Engineer: One lysine stands out at this site, on a helix where loops from both antibody chains meet. The target is a DUF1883 domain-containing protein from Sphingobacterium, possibly just one domain of it, and the binder is an Fv.

Target sequence: MCSLRTLSQIGETLVTQAACCGVIHIWHNNLILRLSITGLRNFSKFLNGILFEADCVEFPSGEWKVIIDTPSPEIRFAMEQNEFSDFKHAVQQALLMHEVYVIMEN

Starting Fv: VH: EVQLVQSGAEVKKPGASVKVSCKASGYNIAGGLLYWVRQAPGQGLEWIGEIFAELGKTNFNEKFKSRATLTVDTSTSTAYLELSSLRSEDTAVYYCARFPSSRYWGQGTLVTVSS VL: DIQMTQSPSSLSASVGDRVTITCKASQNIDYNLAWFQQKPGKAPKGLIYSTDSLESGVPSRFSGSGSGTDFTLTISSLQPEDFATYYCQQWSSTSSTFGQGTKVEIK

In silico complex, binder last:
């Protein structure tokens, strides 16, 4: 069984990497988003371009959230401000820790 | 309301430099990612580069890397593209746009390079 | 660099036609592709981001699909205001590339 290493954990977001194949999983609440390391870098750029105050939309319940696309056209995240902040920072930290592990293994 | 307003048209001679401004309103320009695109007359869109001031990060199309400079002045909420060593083929409309939302483009700045 | 090839370069169509424009990436770009519409003398206008997500205010006759290297913009029933040039754009963490454009003209 391929072991997992934790790259980050912030709030309800855990980012792990499978040691054997390098696949990235982002565990967020009830969802798991599966990415390559290149995919994670691209996703981080996407998240870093989002500003909650500029990009939020009002939901029918009166809440303000940002919409985060996934590779599946039928599934999107909808995150309130603090949730989005934690999610974005978890992805950023995961990329930093990935680079640390790459350096340590060389 | 998010809005990007660019500086006016410029006429330059070959070898000069041009500095196009893009003033953002409705959000904190330092926190977003802004990119620059140009379009020569009758041609398609060409990506020049991007800046994310908060992370101190820029990326460039290799074609422009040696001649293009991207900066952000957060106190005035204004981004700048500076393109040096201008040639006649640099005649184009220059746009700023916000990533990843494709709804936010500047109105364009015509730069004409002629003798 | 990732190259984006649009097909066709131009097409002629009538109002009511179904129009399909394709964009092929030189390598896998996952779902990181946007579509833009541009009319003469105007800035580009975003239609679709992340392959299939309609921008706010874009009519539902526009749709996007694809993944990896092959992407499609579809206009289900062409309207008079849809005669324009369409561009795809890929993006990565370090760069972005536009396709060469597809001009949709009145037949």
């Amino acid at each position: 069984m391929c072991s997992l290493r934790t790259l980050s954990q912030i709030g309800e977001t855990l980012v792990t990497q499978a040691a054997c194949c390098g696949v990235i999983h982002i565990w967020h609440n009830n969802l798991i988003l599966r990415l390559s390391i290149t995919g994670l870098r691209n996703f981080s750029k996407f998240l870093n371009g989002i500003l909650f105050e500029a990009d939020c939309v009002e939901f029918p319940s009166g809440e303000w959230k940002v919409i985060i696309d996934t590779p599946s056209p039928e599934i999107r995240f909808a995150m309130e401000q603090n949730e989005f902040s934690d999610f974005k920072h978890a992805v950023q930290q995961a990329l930093l820790m990935h680079e640390v592990y790459v350096i340590m293994e060389n | 309301e998010v809005q990007l307003v660019q500086s006016g048209a410029e006429v330059k001679k070959p070898g000069a430099s041009v500095k196009v401004s893009c003033k953002a309103s409705g959000y904190n320009i330092a926190g977003g990612l802004l990119y620059w695109v140009r379009q020569a007359p009758g041609q398609g869109l060409e990506w020049i580069g991007e800046i994310f001031a908060e992370l101190g990060k820029t990326n460039f199309n290799e074609k422009f890397k040696s001649r293009a400079t991207l900066t952000v002045d957060t106190s005035t909420s204004t981004a700048y593209l500076e393109l040096s060593s201008l040639r006649s083929e640099d005649t184009a409309v220059y746009y700023c746009a916000r990533f990843p939302s494709s709804r936010y483009w500047g109105q364009g700045t015509l730069v004409t390079v002629s003798s | 660099d990732i190259q984006m090839t649009q097909s066709p370069s131009s097409l002629s169509a009538s109002v009511g036609d179904r129009v399909t424009i394709t964009c092929k990436a030189s390598q896998n770009i996952d779902y990181n592709l946007a579509w833009f519409q541009q009319k003469p003398g105007k800035a580009p206008k975003g239609l679709i981001y992340s392959t299939d997500s309609l921008e706010s205010g874009v009519p539902s006759r526009f749709s996007g699909s694809g993944s990896g290297t092959d992407f499609t913009l579809t206009i289900s029933s062409l309207q008079p205001e849809d005669f324009a040039t369409y561009y795809c754009q890929q993006w990565s963490s370090t760069s972005s590339t536009f396709g060469q454009g597809t001009k949709v003209e009145i037949k």

How does the Fv sit?

Analyst: Every structure and binding outcome here is computed, not measured. Numbering runs sequentially along each chain, and binder residues are marked heavy or light. That lysine, target K45, forms a salt bridge with heavy E50 and lies against heavy L33, heavy F99 and light W91. The heavy chain also covers the target's stretch from F46 to D55, while the light chain reaches its R41, N42 and the region from D69 to R76.

Engineer: The starting design is the reference until a variant beats it. Heavy R98 hydrogen-bonds to the backbone of target G49 and forms a salt bridge with target D55. What does heavy R98Q do?

Analyst: It scores far below the reference and has no reliable pose. Glutamine is shorter and uncharged, so the starting design may depend on arginine's reach to target D55.

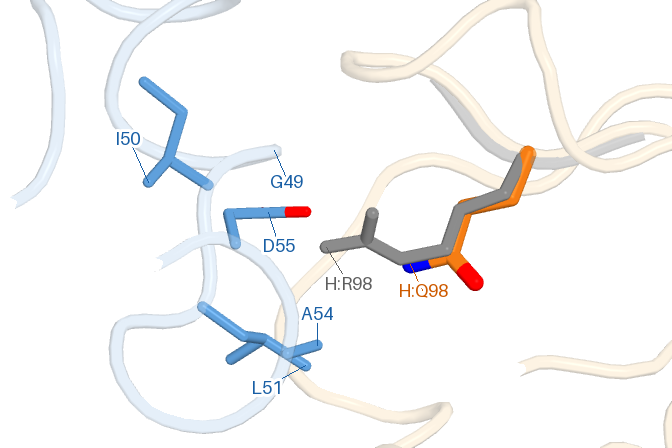
Heavy R98Q laid onto the reference pose near target G49, L51 and D55, with the old side chain gray, the new one orange and target residues blue. Each close-up shows one of several predicted models, with close polar atoms joined by dashes; the text follows the consensus of the predictions, so the two can differ.

Engineer: Heavy G31 only grazes target N48 and L51. What about heavy G31E?

Analyst: Predicted affinity is about unchanged, so the reference stays. The glutamate is just as peripheral. Elsewhere, heavy Y35 gains a hydrogen bond and packing with target K45, heavy R98 settles against target L51, and heavy V2 leaves target A54, with no net benefit.

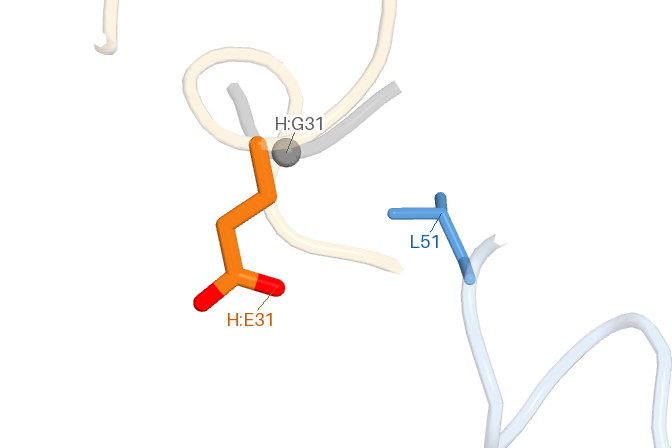
Heavy G31E beside target L51.

Engineer: Heavy Y104 brushes target A54 and D55. How does heavy Y104W fare?

Analyst: It scores level with the reference and is not kept. The larger ring still only skims those residues, and heavy V2 loses target A54. This edge seems to offer extra aromatic surface little to grip.

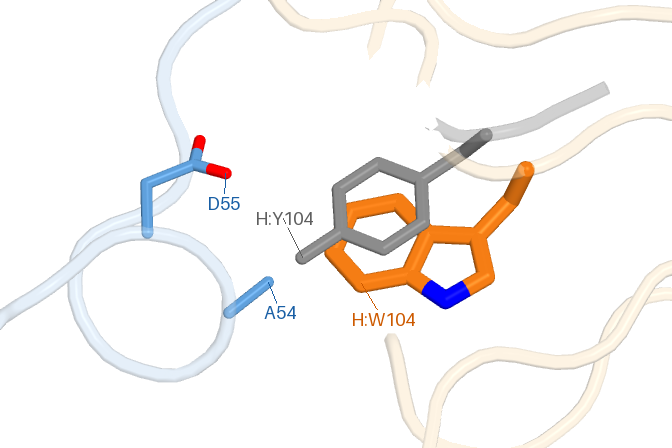
Heavy Y104W with target A54 and D55.

Engineer: Take heavy Y27L + light S95F. The tyrosine rests on target L51, and the serine has slight contact with target K45.

Analyst: The pair is computed to be strongly unfavorable, and its pose is uncertain. Leucine may cover target L51 less well, or phenylalanine may crowd the loops around target K45. Neither swap can be singled out.

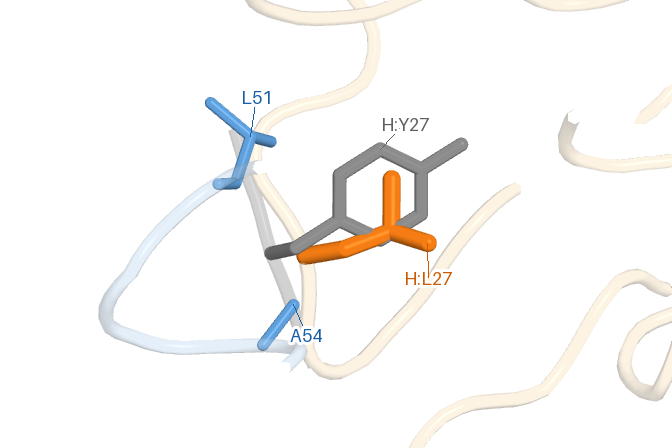
Heavy Y27L laid onto the reference pose, with target L51 and A54.

Engineer: Heavy P100 nestles against target F46, G49 and I50. What happens with heavy P100D?

Analyst: Predicted affinity decreases sharply, and no dependable pose emerges. Aspartate would put a charge against a largely nonpolar patch near the acidic target D55. Losing proline may also loosen CDR-H3.

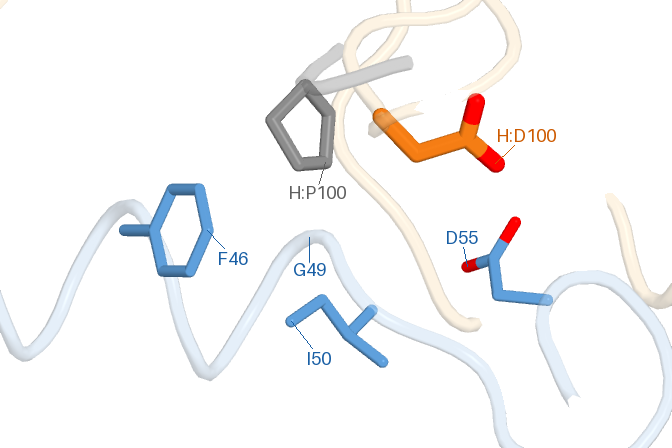
Heavy P100D laid onto the reference pose, with target F46, G49, I50 and D55.

Engineer: What about heavy Y27Q + N28D? Besides the tyrosine's contact with target L51, heavy N28 lightly meets target L51 and E53.

Analyst: This variant underperforms in silico. Heavy Q27 still lies on target L51, but heavy D28 no longer reaches target E53, and light D52 loses its salt bridge to target R76. Repulsion between heavy D28 and target E53 could contribute, as could losing the ring.

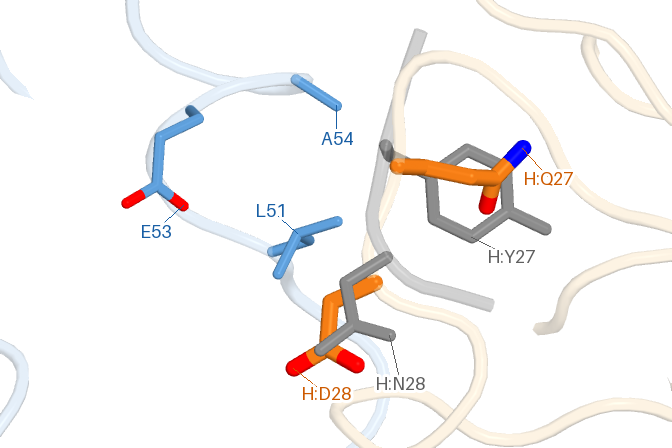
Heavy Y27Q + N28D near target L51, E53 and A54.

Engineer: Now heavy G31E + F52D. The glycine skims target N48 and L51, and the phenylalanine leans on target N48.

Analyst: The variant is predicted to bind more tightly and becomes the reference. Heavy E31 grazes target L51, and heavy D52 only brushes target N48. Heavy Y35 engages target K45, and heavy R98 meets target L51, but heavy G31E alone brings those contacts without a gain. That points to heavy F52D, at least alongside the glutamate. A small acid may suit the polar surroundings of target N48 and K45 better than a ring does.

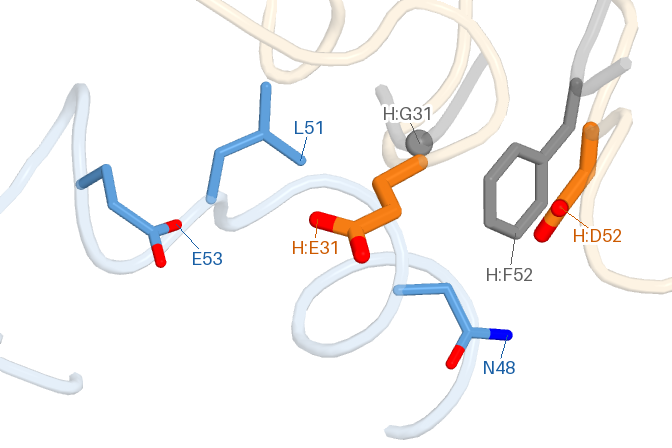
Heavy G31E + F52D with target N48, L51 and E53.

Engineer: Heavy Y35 now hydrogen-bonds to target K45 and lies against it. What does heavy Y35F change?

Analyst: Hardly anything in predicted affinity, and the tyrosine stays. The phenylalanine has no lasting target contact, while heavy P100 picks up target I50. The hydroxyl's bond appears dispensable, perhaps because the lysine has other partners.

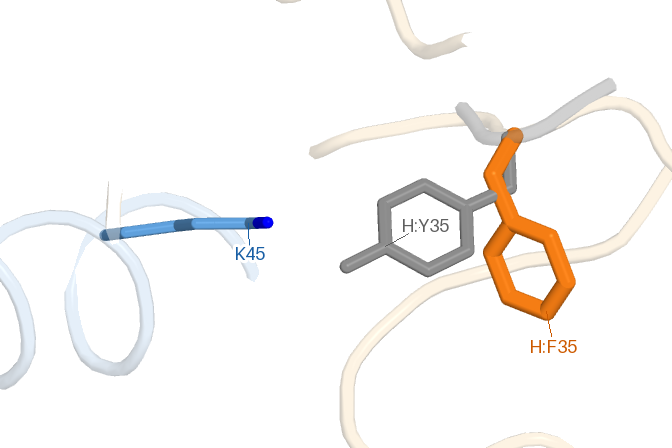
Heavy Y35F near target K45.

Engineer: In this reference, heavy R98 bonds to the target G49 backbone, rests on target L51 and pairs with target D55. How does heavy R98Q fare here?

Analyst: It scores above the reference and replaces it. Glutamine keeps the backbone bond and the packing, giving up only the salt bridge. The same swap is strongly unfavorable in the starting design, so heavy G31E + F52D may stabilize the pose enough to make that bridge unnecessary. The contacts don't show why glutamine then does better.

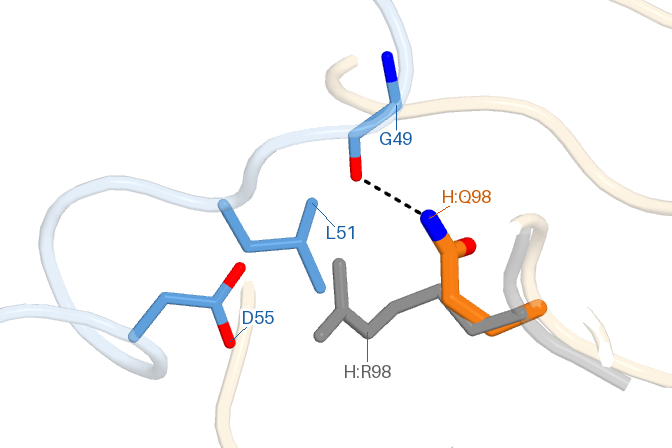
Heavy R98Q with target G49, L51 and D55.

Engineer: Consider light Y49I + S93Q. The tyrosine just reaches target D69, while the serine sits against target R41 and hydrogen-bonds through backbone to target N42.

Analyst: That variant is predicted to bind far more weakly. Light I49 grazes target F46 and D69, and light Q93 keeps the backbone bond but shifts onto target T38. Light N32 and S92 gain contacts with target N42. However, heavy F99 loses target F46, and light W91 and S92 lose target K45. That disturbance at the center probably explains the drop, whichever swap causes it.

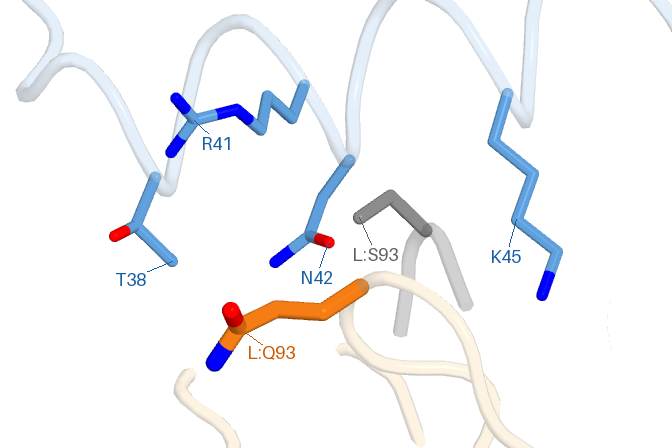
Light S93Q with target T38, R41, N42 and K45.

Engineer: And light D52I + W91E? The aspartate is in marginal contact with target P73, and the tryptophan spans target N42, K45 and F46.

Analyst: It underperforms in silico by a wide margin. Light I52 packs against target P73, but light E91 holds no steady contact, despite the nearby lysine. Losing the broad indole surface is the likelier cause, though neither swap appears alone.

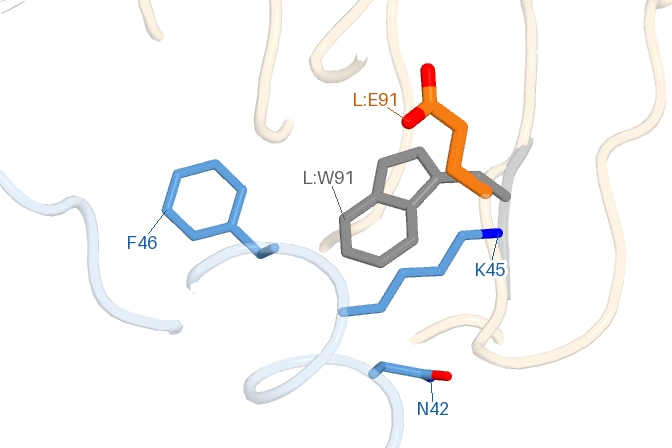
Light W91E with target N42, K45 and F46.

Engineer: Next is heavy G26D + light Y31K. The glycine has no regular target contact, and the tyrosine rests on target P71.

Analyst: The computed outcome is neutral, so the reference stands. Heavy D26 stays clear of the target, light K31 skims target P71 and P73, and light S53 loses its hydrogen bond to target R76. These rim contacts seem to matter little.

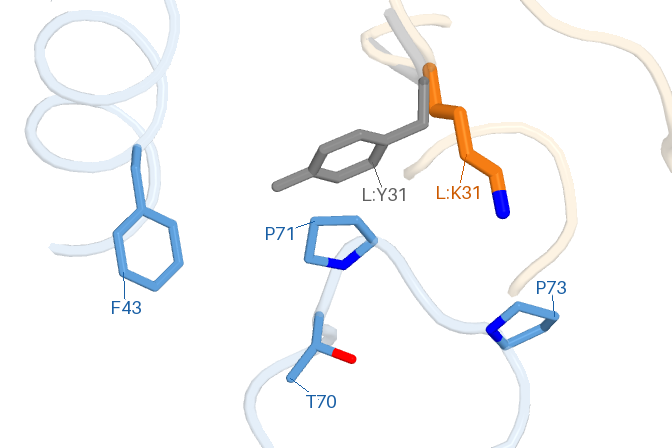
Light Y31K near target F43, T70, P71 and P73.

Engineer: What of heavy L55I + light S95G? The leucine brushes target N48 and Q92, and the serine brushes target K45.

Analyst: Predicted affinity decreases. Heavy I55 makes the same faint contacts, and light G95 even gains a backbone hydrogen bond to target K45. The contacts don't explain the loss, although glycine could make CDR-L3 too flexible.

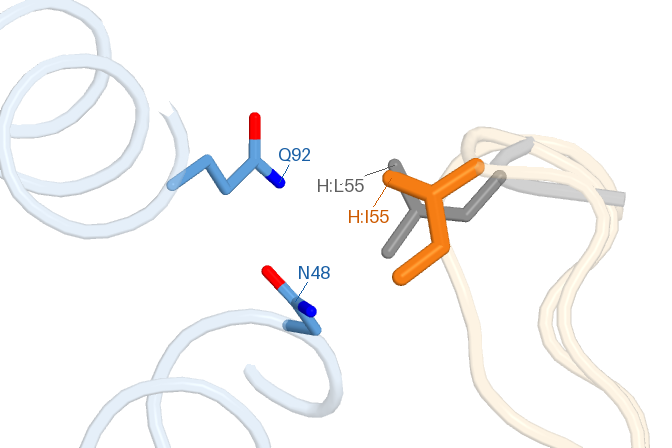
Heavy L55I with target N48 and Q92.

Engineer: Heavy L33 lies against target K45. What does heavy L33I do?

Analyst: It outperforms the reference in silico and is carried forward. Isoleucine keeps target K45 and adds packing with target N48 and G49. Branching closer to the backbone probably fits this face of the helix better, where glycine leaves room for a close approach.

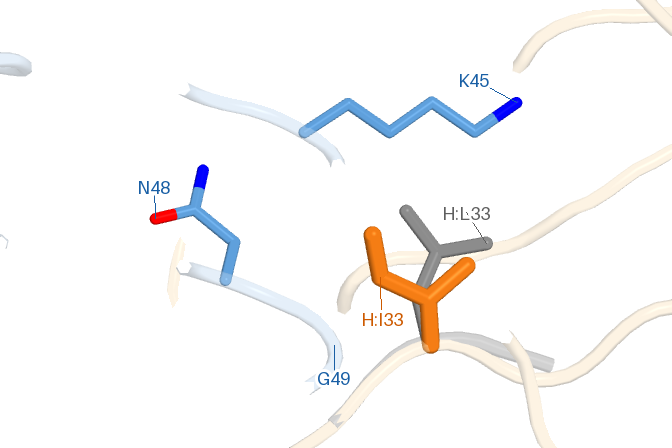
Heavy L33I with target K45, N48 and G49.

Engineer: With heavy I33 covering target K45, N48 and G49, what about heavy I33E?

Analyst: The swap is computed to be highly unfavorable. Glutamate forms a salt bridge with target K45, but the isoleucine's packing goes, and heavy Y35 and light S92 lose their hold on the lysine. With heavy E50 already supplying a countercharge, this position seems to need nonpolar shape.

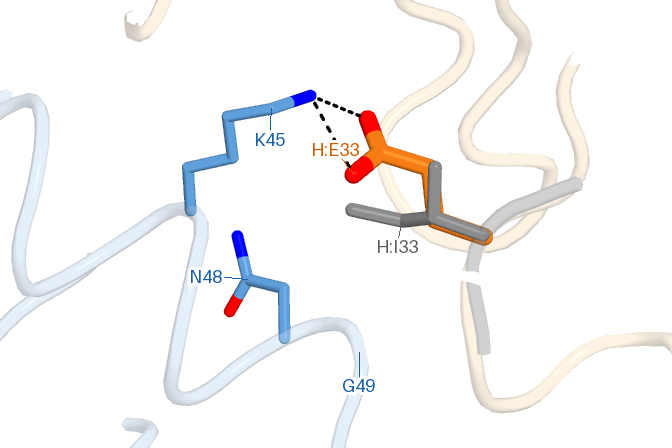
Heavy I33E with target K45, N48 and G49.

Engineer: Light Y31 sits on target T70 and P71 in this reference. How does light Y31M compare?

Analyst: It scores about the same and is not adopted. Methionine makes no persistent contact, which suggests the ring's packing on this target loop contributes little.

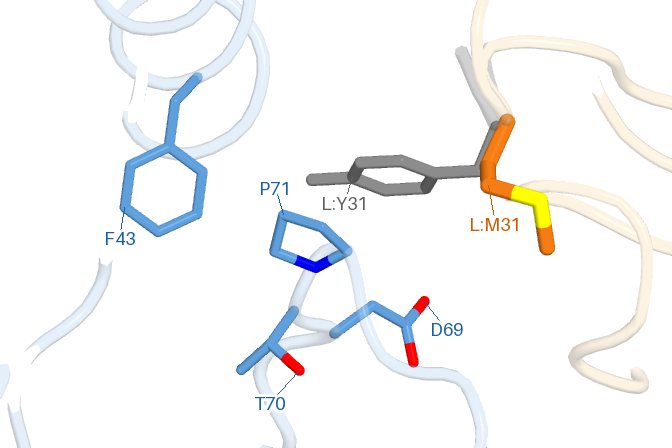
Light Y31M near target F43, D69, T70 and P71.

Engineer: And heavy L55A + light Y31K? The leucine grazes target N48 and Q92, and the tyrosine lies on target T70 and P71.

Analyst: Predicted affinity holds roughly steady, leaving the reference in place. Heavy A55 is out of contact, light K31 brushes target P71 and P73, and light S50 stops packing against target D69. Both swapped positions look peripheral.

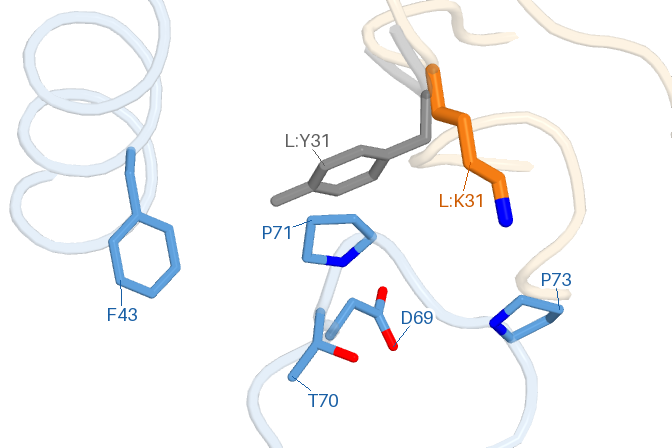
Light Y31K with target F43, D69, T70, P71 and P73.

Engineer: Which design comes out best overall?

Analyst: The one with heavy G31E + L33I + F52D + R98Q and the original light chain. It scores far above the start, with a confidently predicted interface. In that model, heavy R103 forms a salt bridge with target D55, and heavy E54 forms one with target K88.

Final Fv: VH: EVQLVQSGAEVKKPGASVKVSCKASGYNIAEGILYWVRQAPGQGLEWIGEIDAELGKTNFNEKFKSRATLTVDTSTSTAYLELSSLRSEDTAVYYCAQFPSSRYWGQGTLVTVSS VL: DIQMTQSPSSLSASVGDRVTITCKASQNIDYNLAWFQQKPGKAPKGLIYSTDSLESGVPSRFSGSGSGTDFTLTISSLQPEDFATYYCQQWSSTSSTFGQGTKVEIK

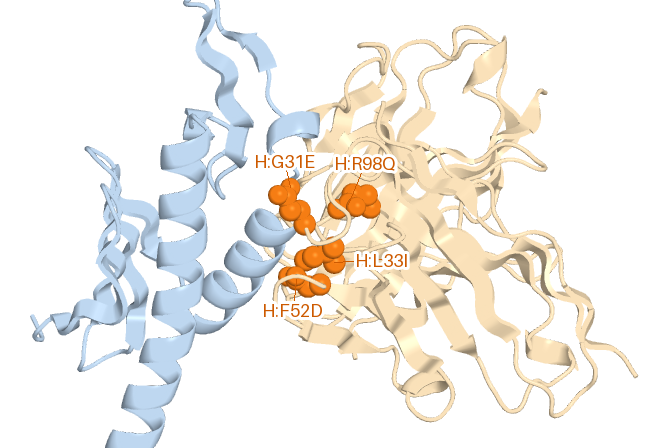
The whole final complex, with the target pale blue, the binder pale orange and side chains that differ from the start as orange spheres.

Engineer: So what does this target want from a binder?

Analyst: The predictions favor close, largely nonpolar packing around target K45, F46 and G49. That means isoleucine at heavy 33, proline at heavy 100 and the rings of heavy F99 and light W91, with heavy E50 pairing with the lysine. They favor a small acid at heavy 52 alongside heavy E31, and glutamine at heavy 98 only with those in place. Heavy Y27, on target L51, and light Y49, S93 and S95 are safest kept, though that evidence comes from paired swaps. Light 31, heavy 104 and the hydroxyl of heavy Y35 look more forgiving. Above all, the predictions argue against trading central packing for an acidic side chain, even one that makes a salt bridge.